The surface this nanobody covers on zebrafish Band 4.1-like protein 4 (epb41l4a) is formed mainly by a β-strand and a neighbouring helix, with aromatic side chains set among charged ones.

Target sequence: FYCEVLLLDESKLILTTQQQGIKKSTRGSVVLDYVFSHVNLAETEYFGVRYCDRSHQTFWLDPSKTLAEHKDLIATGPPYTLYFGVKFYAEDPGKLKEEITRYQFFLQVKQDVLQGRLPCAFNISAQLAALAIQSELGDYDPYKHTAGYVSEYRFVPDQKEDLEDSIEQIHKTLLGQVPAEAENNYLAIAKTLEMYGVDLHPVFGEKQAEYFLGLTPVGVVVYKNKTQVGKYFWPRITKVYFKETQFELRVLGRDCNETSFFFDAASKTACKNLWKCCVEHHTFFRMPE

Starting nanobody: ELQLVESGGGLVQAGGSLTVSCAASGRTFSSYAMGWSRQAPGKERELVAGITYGGSTYYADTVKGRFTISRDNAKNTLYLQMNSLKPEDTAMYYCAAGDEGTYTIHPSEYDYWGQGTQVTVSG

Co-folded model of the target and the binder:
Amino acid sequence: FYCEVLLLDESKLILTTQQQGIKKSTRGSVVLDYVFSHVNLAETEYFGVRYCDRSHQTFWLDPSKTLAEHKDLIATGPPYTLYFGVKFYAEDPGKLKEEITRYQFFLQVKQDVLQGRLPCAFNISAQLAALAIQSELGDYDPYKHTAGYVSEYRFVPDQKEDLEDSIEQIHKTLLGQVPAEAENNYLAIAKTLEMYGVDLHPVFGEKQAEYFLGLTPVGVVVYKNKTQVGKYFWPRITKVYFKETQFELRVLGRDCNETSFFFDAASKTACKNLWKCCVEHHTFFRMPE
Amino acid sequence: ELQLVESGGGLVQAGGSLTVSCAASGRTFSSYAMGWSRQAPGKERELVAGITYGGSTYYADTVKGRFTISRDNAKNTLYLQMNSLKPEDTAMYYCAAGDEGTYTIHPSEYDYWGQGTQVTVSG
Repeated sequence: FYCEVLLLDESKLILTTQQQGIKKSTRGSVVLDYVFSHVNLAETEYFGVRYCDRSHQTFWLDPSKTLAEHKDLIATGPPYTLYFGVKFYAEDPGKLKEEITRYQFFLQVKQDVLQGRLPCAFNISAQLAALAIQSELGDYDPYKHTAGYVSEYRFVPDQKEDLEDSIEQIHKTLLGQVPAEAENNYLAIAKTLEMYGVDLHPVFGEKQAEYFLGLTPVGVVVYKNKTQVGKYFWPRITKVYFKETQFELRVLGRDCNETSFFFDAASKTACKNLWKCCVEHHTFFRMPE
Repeated sequence: ELQLVESGGGLVQAGGSLTVSCAASGRTFSSYAMGWSRQAPGKERELVAGITYGGSTYYADTVKGRFTISRDNAKNTLYLQMNSLKPEDTAMYYCAAGDEGTYTIHPSEYDYWGQGTQVTVSG
């Protein structure tokens, strides 16, 4: 067994039979524990390890199953590639108890912005990027940060010179913010964005109309043409069911009547994965602390 | 056909603890979603705890923090650990099973049922 676990800081953790004793009979929880220990996490409930199948579908490693029971993972290797990341986005990352937990959230959300999963307007993009630069470089210093220094870093998918100029001007205003403070301020802004913590799954409705189901910290959101057309909070969801490619979400209305919504996934595998992710979100978020 | 048999019910004092068990036979236990429901005299059956095919657990608000559902796939056995028992917990407790896609608060969505075990909380 040979795998690389890609971490959020762009480093790798190599796990092998020879070094760690990891075999196909090893439970996913053992792999997760190695990763959590390596990054010094105690608040592990927010995090997981993902893999992609040959069809580029993404799955969370199941801690209760052996690696061999992850058939779509085993079919991809050896070698195997795993991805550490945030599984359940805290609604308020500022309430996370440990700085190392907030740091990992910062790294994840920074990646989400960079890869276009968390869209933000020009002014918000500039603020986030300036906070990221303050964390990475410290205070603006005209002898270190020569003209165009922002262009050596990437913070958003379409980073043009006008944005980079704005980032520099904001960086100059952040003097005295230590890295942890800048990272917390980054998260405080990012948590307010519409797509924060949204796990999108493509589905089809009636007449094969295309939708996305967003699994979010507060509930399930239905998107059509990038527009929210429905929002169902976790405490109002009374049933999540799948059979074959059909997915059912049942919701309790204010009138005490329940309504079922039906969607089709592209495959049986995609449907089961959507169901599993939805159930896991519901169990994690339906009971606010 | 999946067969479910509950055991471990009895009389217990308020504040006490009790574990009820459900033995499953017939088919592969690990492929089912499982749950515990209860029915008090004159009341409708209510779901108190569930465990999905994937192992996620969930609880009715009235028992959360006091009850723990678990399963042992090697023994084909479902458990409900009940702590800090109250007289309101007095009921017939039923083991239930549904197909792998089942995740619901509604007892009627389960396909297989045991005969029940009585739990009585005095005091």

Residues are numbered sequentially along each chain, with no antibody scheme, and belong to the binder unless attributed to the target. Every structure and effect on binding here is a computational prediction, not a measurement. Each design is made from, and compared with, the best so far, called the baseline.

Q: What do Y53S and S56R do together in CDR2?

A: They are predicted to be very harmful and are dropped. Y53 rests against target K272, and S56 grazes target V279, E280 and T283. The altered binder cannot be placed reliably, so contacts cannot show which change is responsible.

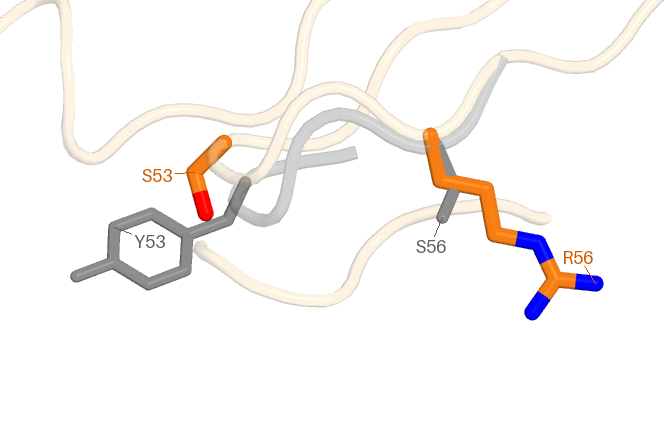
Y53S and S56R with the old binder overlaid on the new pose, old side chains gray and new ones orange; target residues, blue in close-ups, are too distant to draw. Each close-up shows one of several predicted models, with close polar atoms joined by dashes; the discussion ignores those that don't recur across predictions.

Q: How does T57N, also in CDR2, fare?

A: It comes out far behind in the prediction, so T57 stays. Threonine only brushes target T283, yet with asparagine no dependable pose emerges. So light a contact does not explain so large an effect.

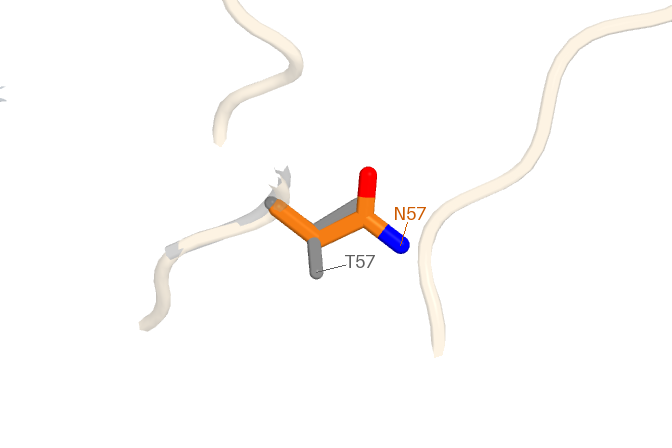
T57N with the old binder overlaid on the new pose and no target residue near enough to draw.

Q: What about Y53S alone?

A: It is expected to enhance affinity and enters the baseline. Tyrosine's packing against target K272 gives way to a light touch on target W275, suggesting that a small side chain fits better beside the helix. This also implicates S56R in the first design's result.

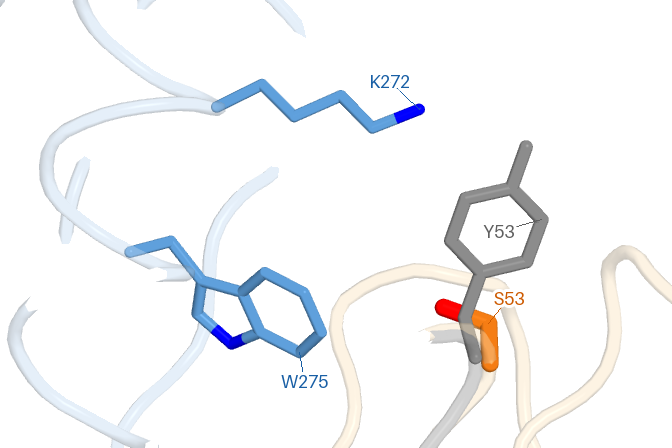
Y53S with target K272 and W275.

Q: What follows from combining S53A, T57H, D99M and Y103Q?

A: The set is predicted to be severely damaging and is discarded. In the baseline's CDR3, D99 hydrogen-bonds to target Y241, while Y103 pairs backbones with target V240, packs against target V240, V279 and H282, and hydrogen-bonds to target H282 and T283. S53 and T57 touch only lightly. Losing the Y103 ring is a plausible cause, but the new pose is uncertain and no change is isolated.

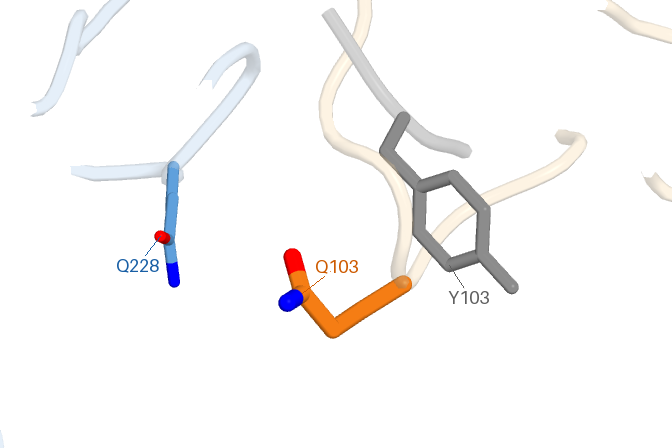
Y103Q with target Q228, the old binder overlaid on the new pose.

Q: How does I105F in CDR3 compare?

A: It is expected to hurt greatly, and I105 remains. Isoleucine sits against target T238 and shares a backbone hydrogen bond with it. Phenylalanine lies against target H282 instead, and G101 loses its backbone bond to target F242. The ring probably pulls the loop out of alignment with the strand.

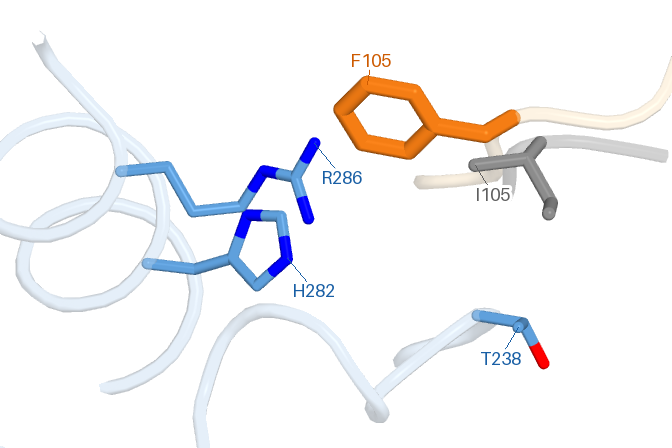
I105F with target T238, H282 and R286.

Q: What is the effect of R27F, S31D and S56Y?

A: They are predicted to be harmless but bring no clear gain, so the baseline stands. CDR1 positions 27 and 31 make no lasting target contact before or after. Y56 packs against target V279 and E280 and hydrogen-bonds to the latter, showing that added contacts need not improve a design.

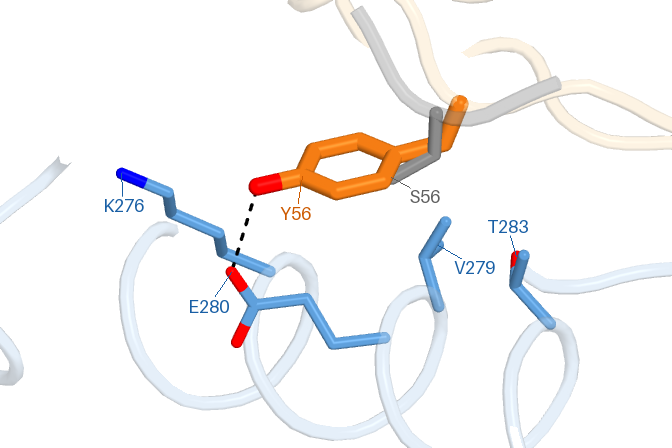
S56Y with target K276, V279, E280 and T283.

Q: What does S53E do?

A: It comes out behind in the prediction, and serine stays. Glutamate presses more closely on target W275, and the T57 backbone gains a bond to target T283. However, D99 loses its hold on target Y241, and E100 its packing on target F242. A larger residue here seems to cost CDR3 some of its fit.

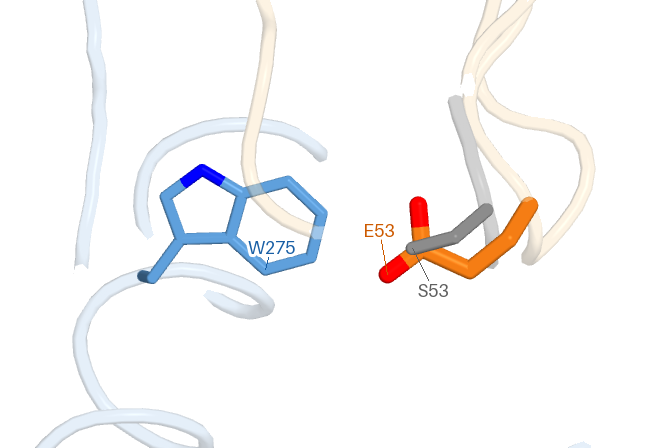
S53E with target W275.

Q: How do S56W, E100W and I105H fare together?

A: They are expected to reduce affinity sharply and are set aside. E100 lies against target F242 and forms a salt bridge with target K272, which tryptophan cannot make. Rings also replace S56 beside the helix and I105 against target T238. Lost charge or added bulk could be responsible, but there is no reliable pose to distinguish them.

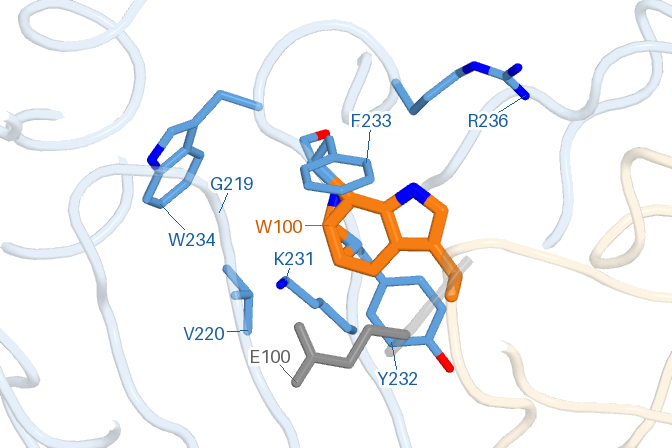
E100W with target residues including K231, Y232, W234 and R236, the old binder overlaid on the new pose.

Q: What happens with R27F, S31D, G54E, S56Y and S108E?

A: The combination is predicted to be advantageous, and all of it carries forward. Where glycine has no stable contact, E54 in CDR2 forms salt bridges with target K65, K272 and K276 and lies against target W275, despite the like charge of target D62 nearby. Y56 again meets the helix, while positions 27, 31 and 108 hold no lasting contact. Since R27F, S31D and S56Y are neutral together, G54E is the likeliest contributor, though it is not separated from S108E.

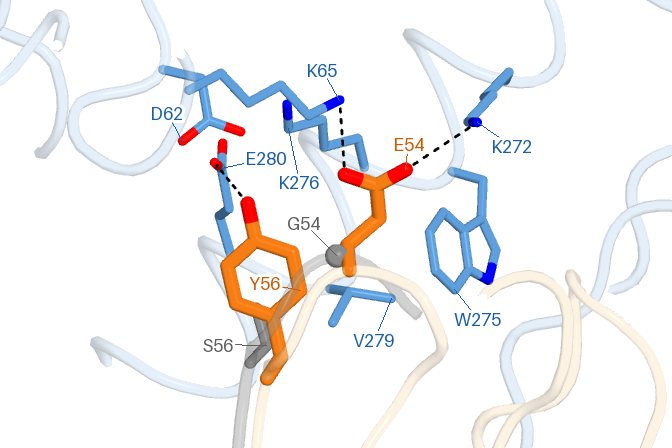
G54E and S56Y with target D62, K65, K272, W275, K276, V279 and E280.

Q: Where do G50L, Y56A and K64S leave the design?

A: It comes out slightly ahead in the prediction and becomes the baseline. Position 50 stays out of contact, and A56 gives up tyrosine's packing and hydrogen bond. In the framework, K64S removes a positive charge near target R286, which now forms a salt bridge with binder D61. Y58 also gains packing against target H282. Relieved repulsion may explain the gain, but no change is tested alone.

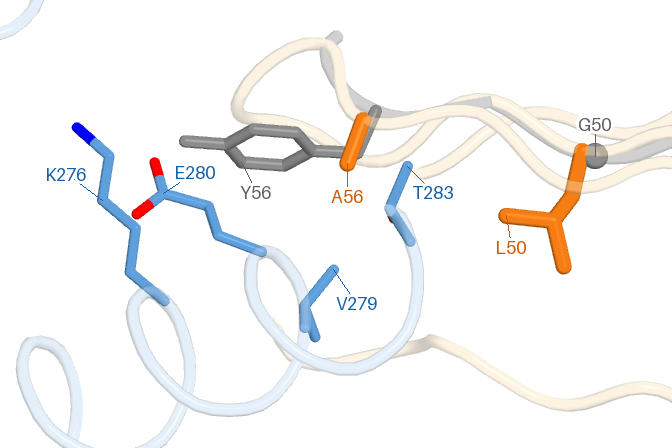
Y56A and G50L with target K276, V279, E280 and T283.

Q: What about A56G?

A: It is predicted to be tolerated, without benefit, so alanine stays. Glycine still grazes target V279 but no longer target T283, which gains a bond from the T57 backbone. A side chain at 56 appears dispensable.

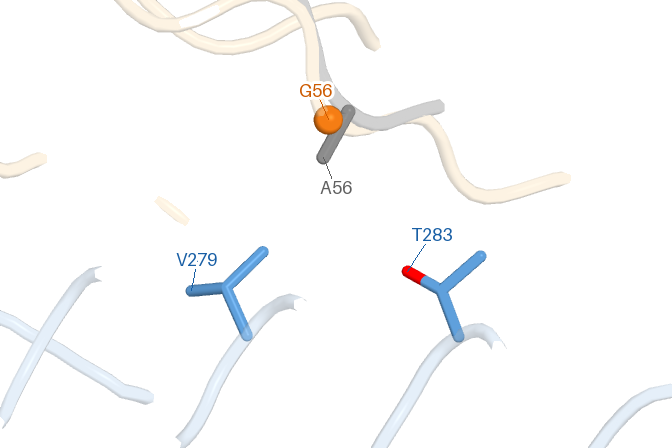
A56G with target V279 and T283.

Q: What results from E54Y, A56V, G101I, T104D and I105Q?

A: This set is predicted to be highly damaging and is dropped. It removes the charge that pairs E54 with the target lysines and alters three residues along the target strand: G101 at F242, T104 at K239 and I105 at T238. Isoleucine may not fit where glycine does, but without a trustworthy pose the cause remains open.

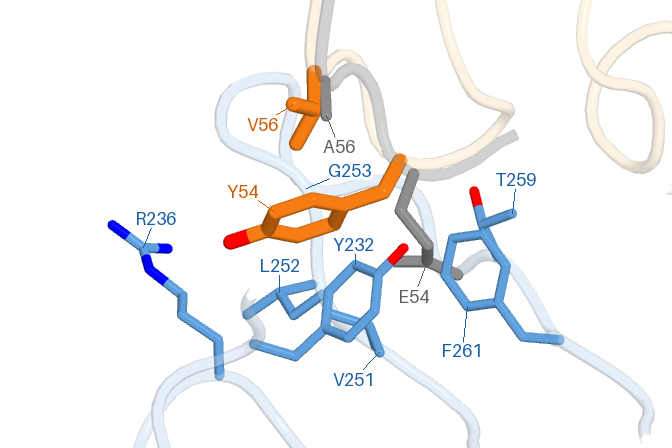
E54Y and A56V with target residues including Y232, R236, L252 and F261, the old binder overlaid on the new pose.

Q: How do E54V, A56L, G101R, Y103S and E109K compare with the baseline?

A: They come out far behind in the prediction, and none is kept. The E54 charge, the small G101 and the Y103 ring all go. E109K also reverses a charge that pairs with target K239 and R250, probably inviting repulsion. The binder's placement is uncertain, so the loss cannot be apportioned.

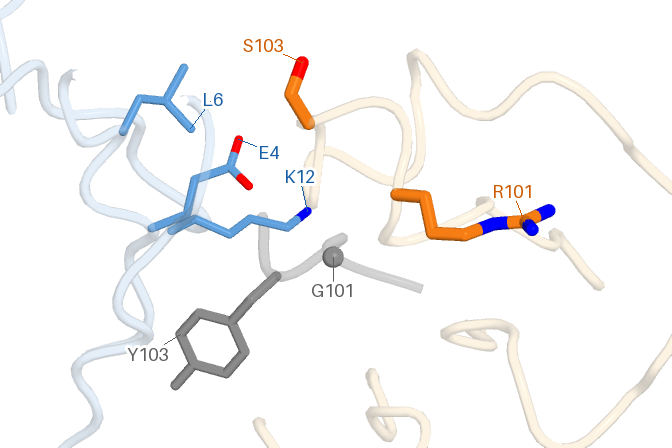
Y103S and G101R with target E4, L6 and K12, the old binder overlaid on the new pose.

Q: What does G98S do in CDR3?

A: It is predicted to be harmless but no better, leaving the baseline unchanged. Neither residue keeps contact with the target. Elsewhere, Y58 trades packing on target R286 for contacts with target E289, and E54 loses some packing, shifts that may offset one another.

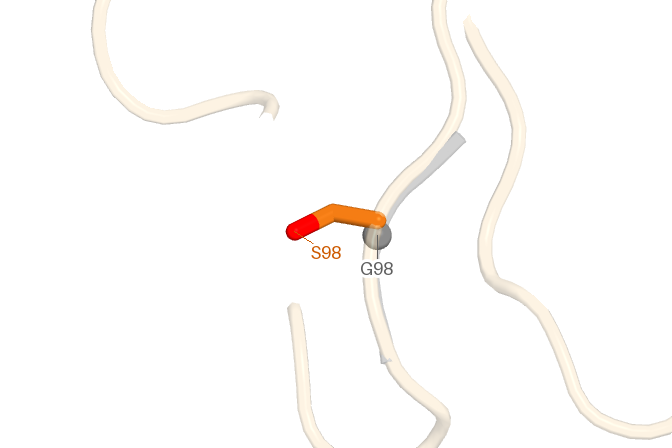
G98S, with no target residue near enough to draw.

Q: What is the effect of L50T and I105L?

A: They are expected to leave affinity about the same and are not adopted. Position 50 still makes no stable contact. Leucine only brushes target T238, without isoleucine's backbone bond, while Y103 gains a hydrogen bond to target T283. Position 105 seems to accept another aliphatic residue more readily than a ring.

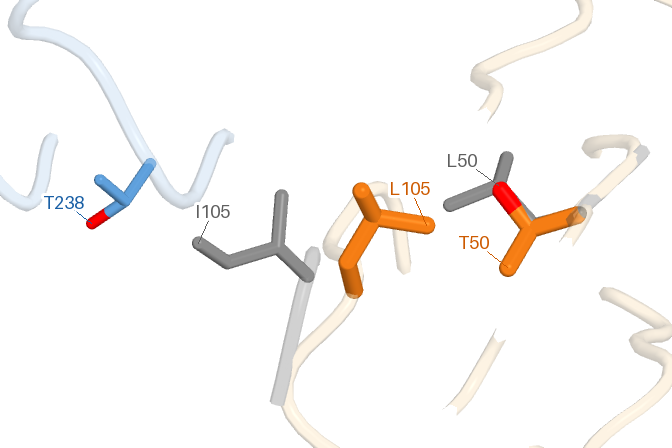
I105L and L50T with target T238.

Q: What happens with L50M, G55R, A56S, I105M and E108D?

A: Together they are predicted to be slightly helpful, and they join the baseline. R55 newly grazes target S64, S56 skims the helix, and M105 touches target T238 more lightly than isoleucine. Positions 50 and 108 remain out of contact. Y103 gains its bond to target T283, but it does so in the previous design too, so the contacts do not clearly explain the gain.

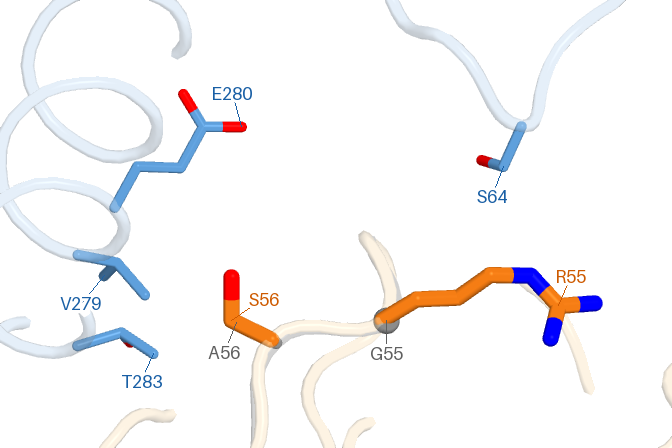
A56S and G55R with target S64, V279, E280 and T283.

Q: How do E54W and H106R fare?

A: The pair is expected to hurt and is discarded. Tryptophan packs along the helix and hydrogen-bonds to target E280 but forfeits the lysine salt bridges. R106 turns histidine's hydrogen bond with target E258 into a salt bridge, yet approaches the like charge of target R250. T52 loses contact with target W275, and E100 and G101 lose their holds on target F242. Poorer charge matching and a disturbed CDR3 may both contribute.

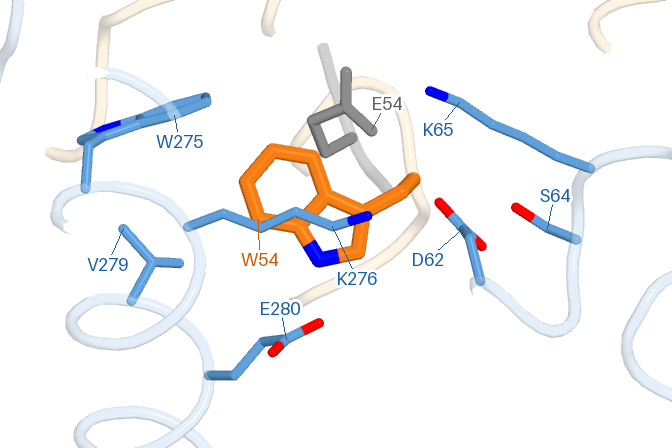
E54W with target D62, S64, K65, W275, K276, V279 and E280.

The best design is therefore the baseline completed by L50M, G55R, A56S, I105M and E108D, which comes out far ahead of the start in the prediction. Overall it carries R27F, S31D, G50M, Y53S, G54E, G55R, K64S, I105M and S108D, with position 56 back at serine.

Final nanobody: ELQLVESGGGLVQAGGSLTVSCAASGFTFSDYAMGWSRQAPGKERELVAMITSERSTYYADTVSGRFTISRDNAKNTLYLQMNSLKPEDTAMYYCAAGDEGTYTMHPDEYDYWGQGTQVTVSG

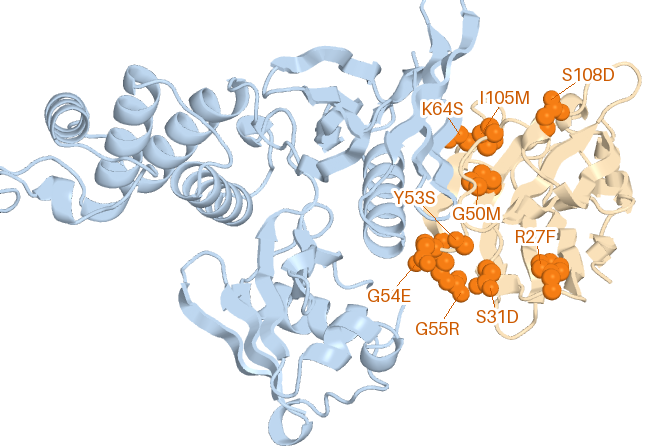
The final complex, target pale blue and binder pale orange, with side chains that differ from the start as orange spheres.

The predictions favor a CDR3 that pairs its backbone with the target strand, with glycine at 101, tyrosine at 103 between strand and helix, and an aliphatic residue at 105. Every improved design also keeps D99 against target Y241, E100 near target K272, H106 at target E258, and E109 by target K239 and R250. Of these positions, only 105 is tested alone.

In CDR2, the predictions favor a small serine at 53, threonine at 57 and, apparently, glutamate at 54 among the target lysines. Position 56 accepts small residues or tyrosine, though arginine is suspect. Near target R286, acidic D61 with a neutral residue at 64 seems preferable. The predictions argue against rings at 105, against removing acids that face the target's positive charges, and against bulk that gains local contact at the expense of CDR3's fit along the strand.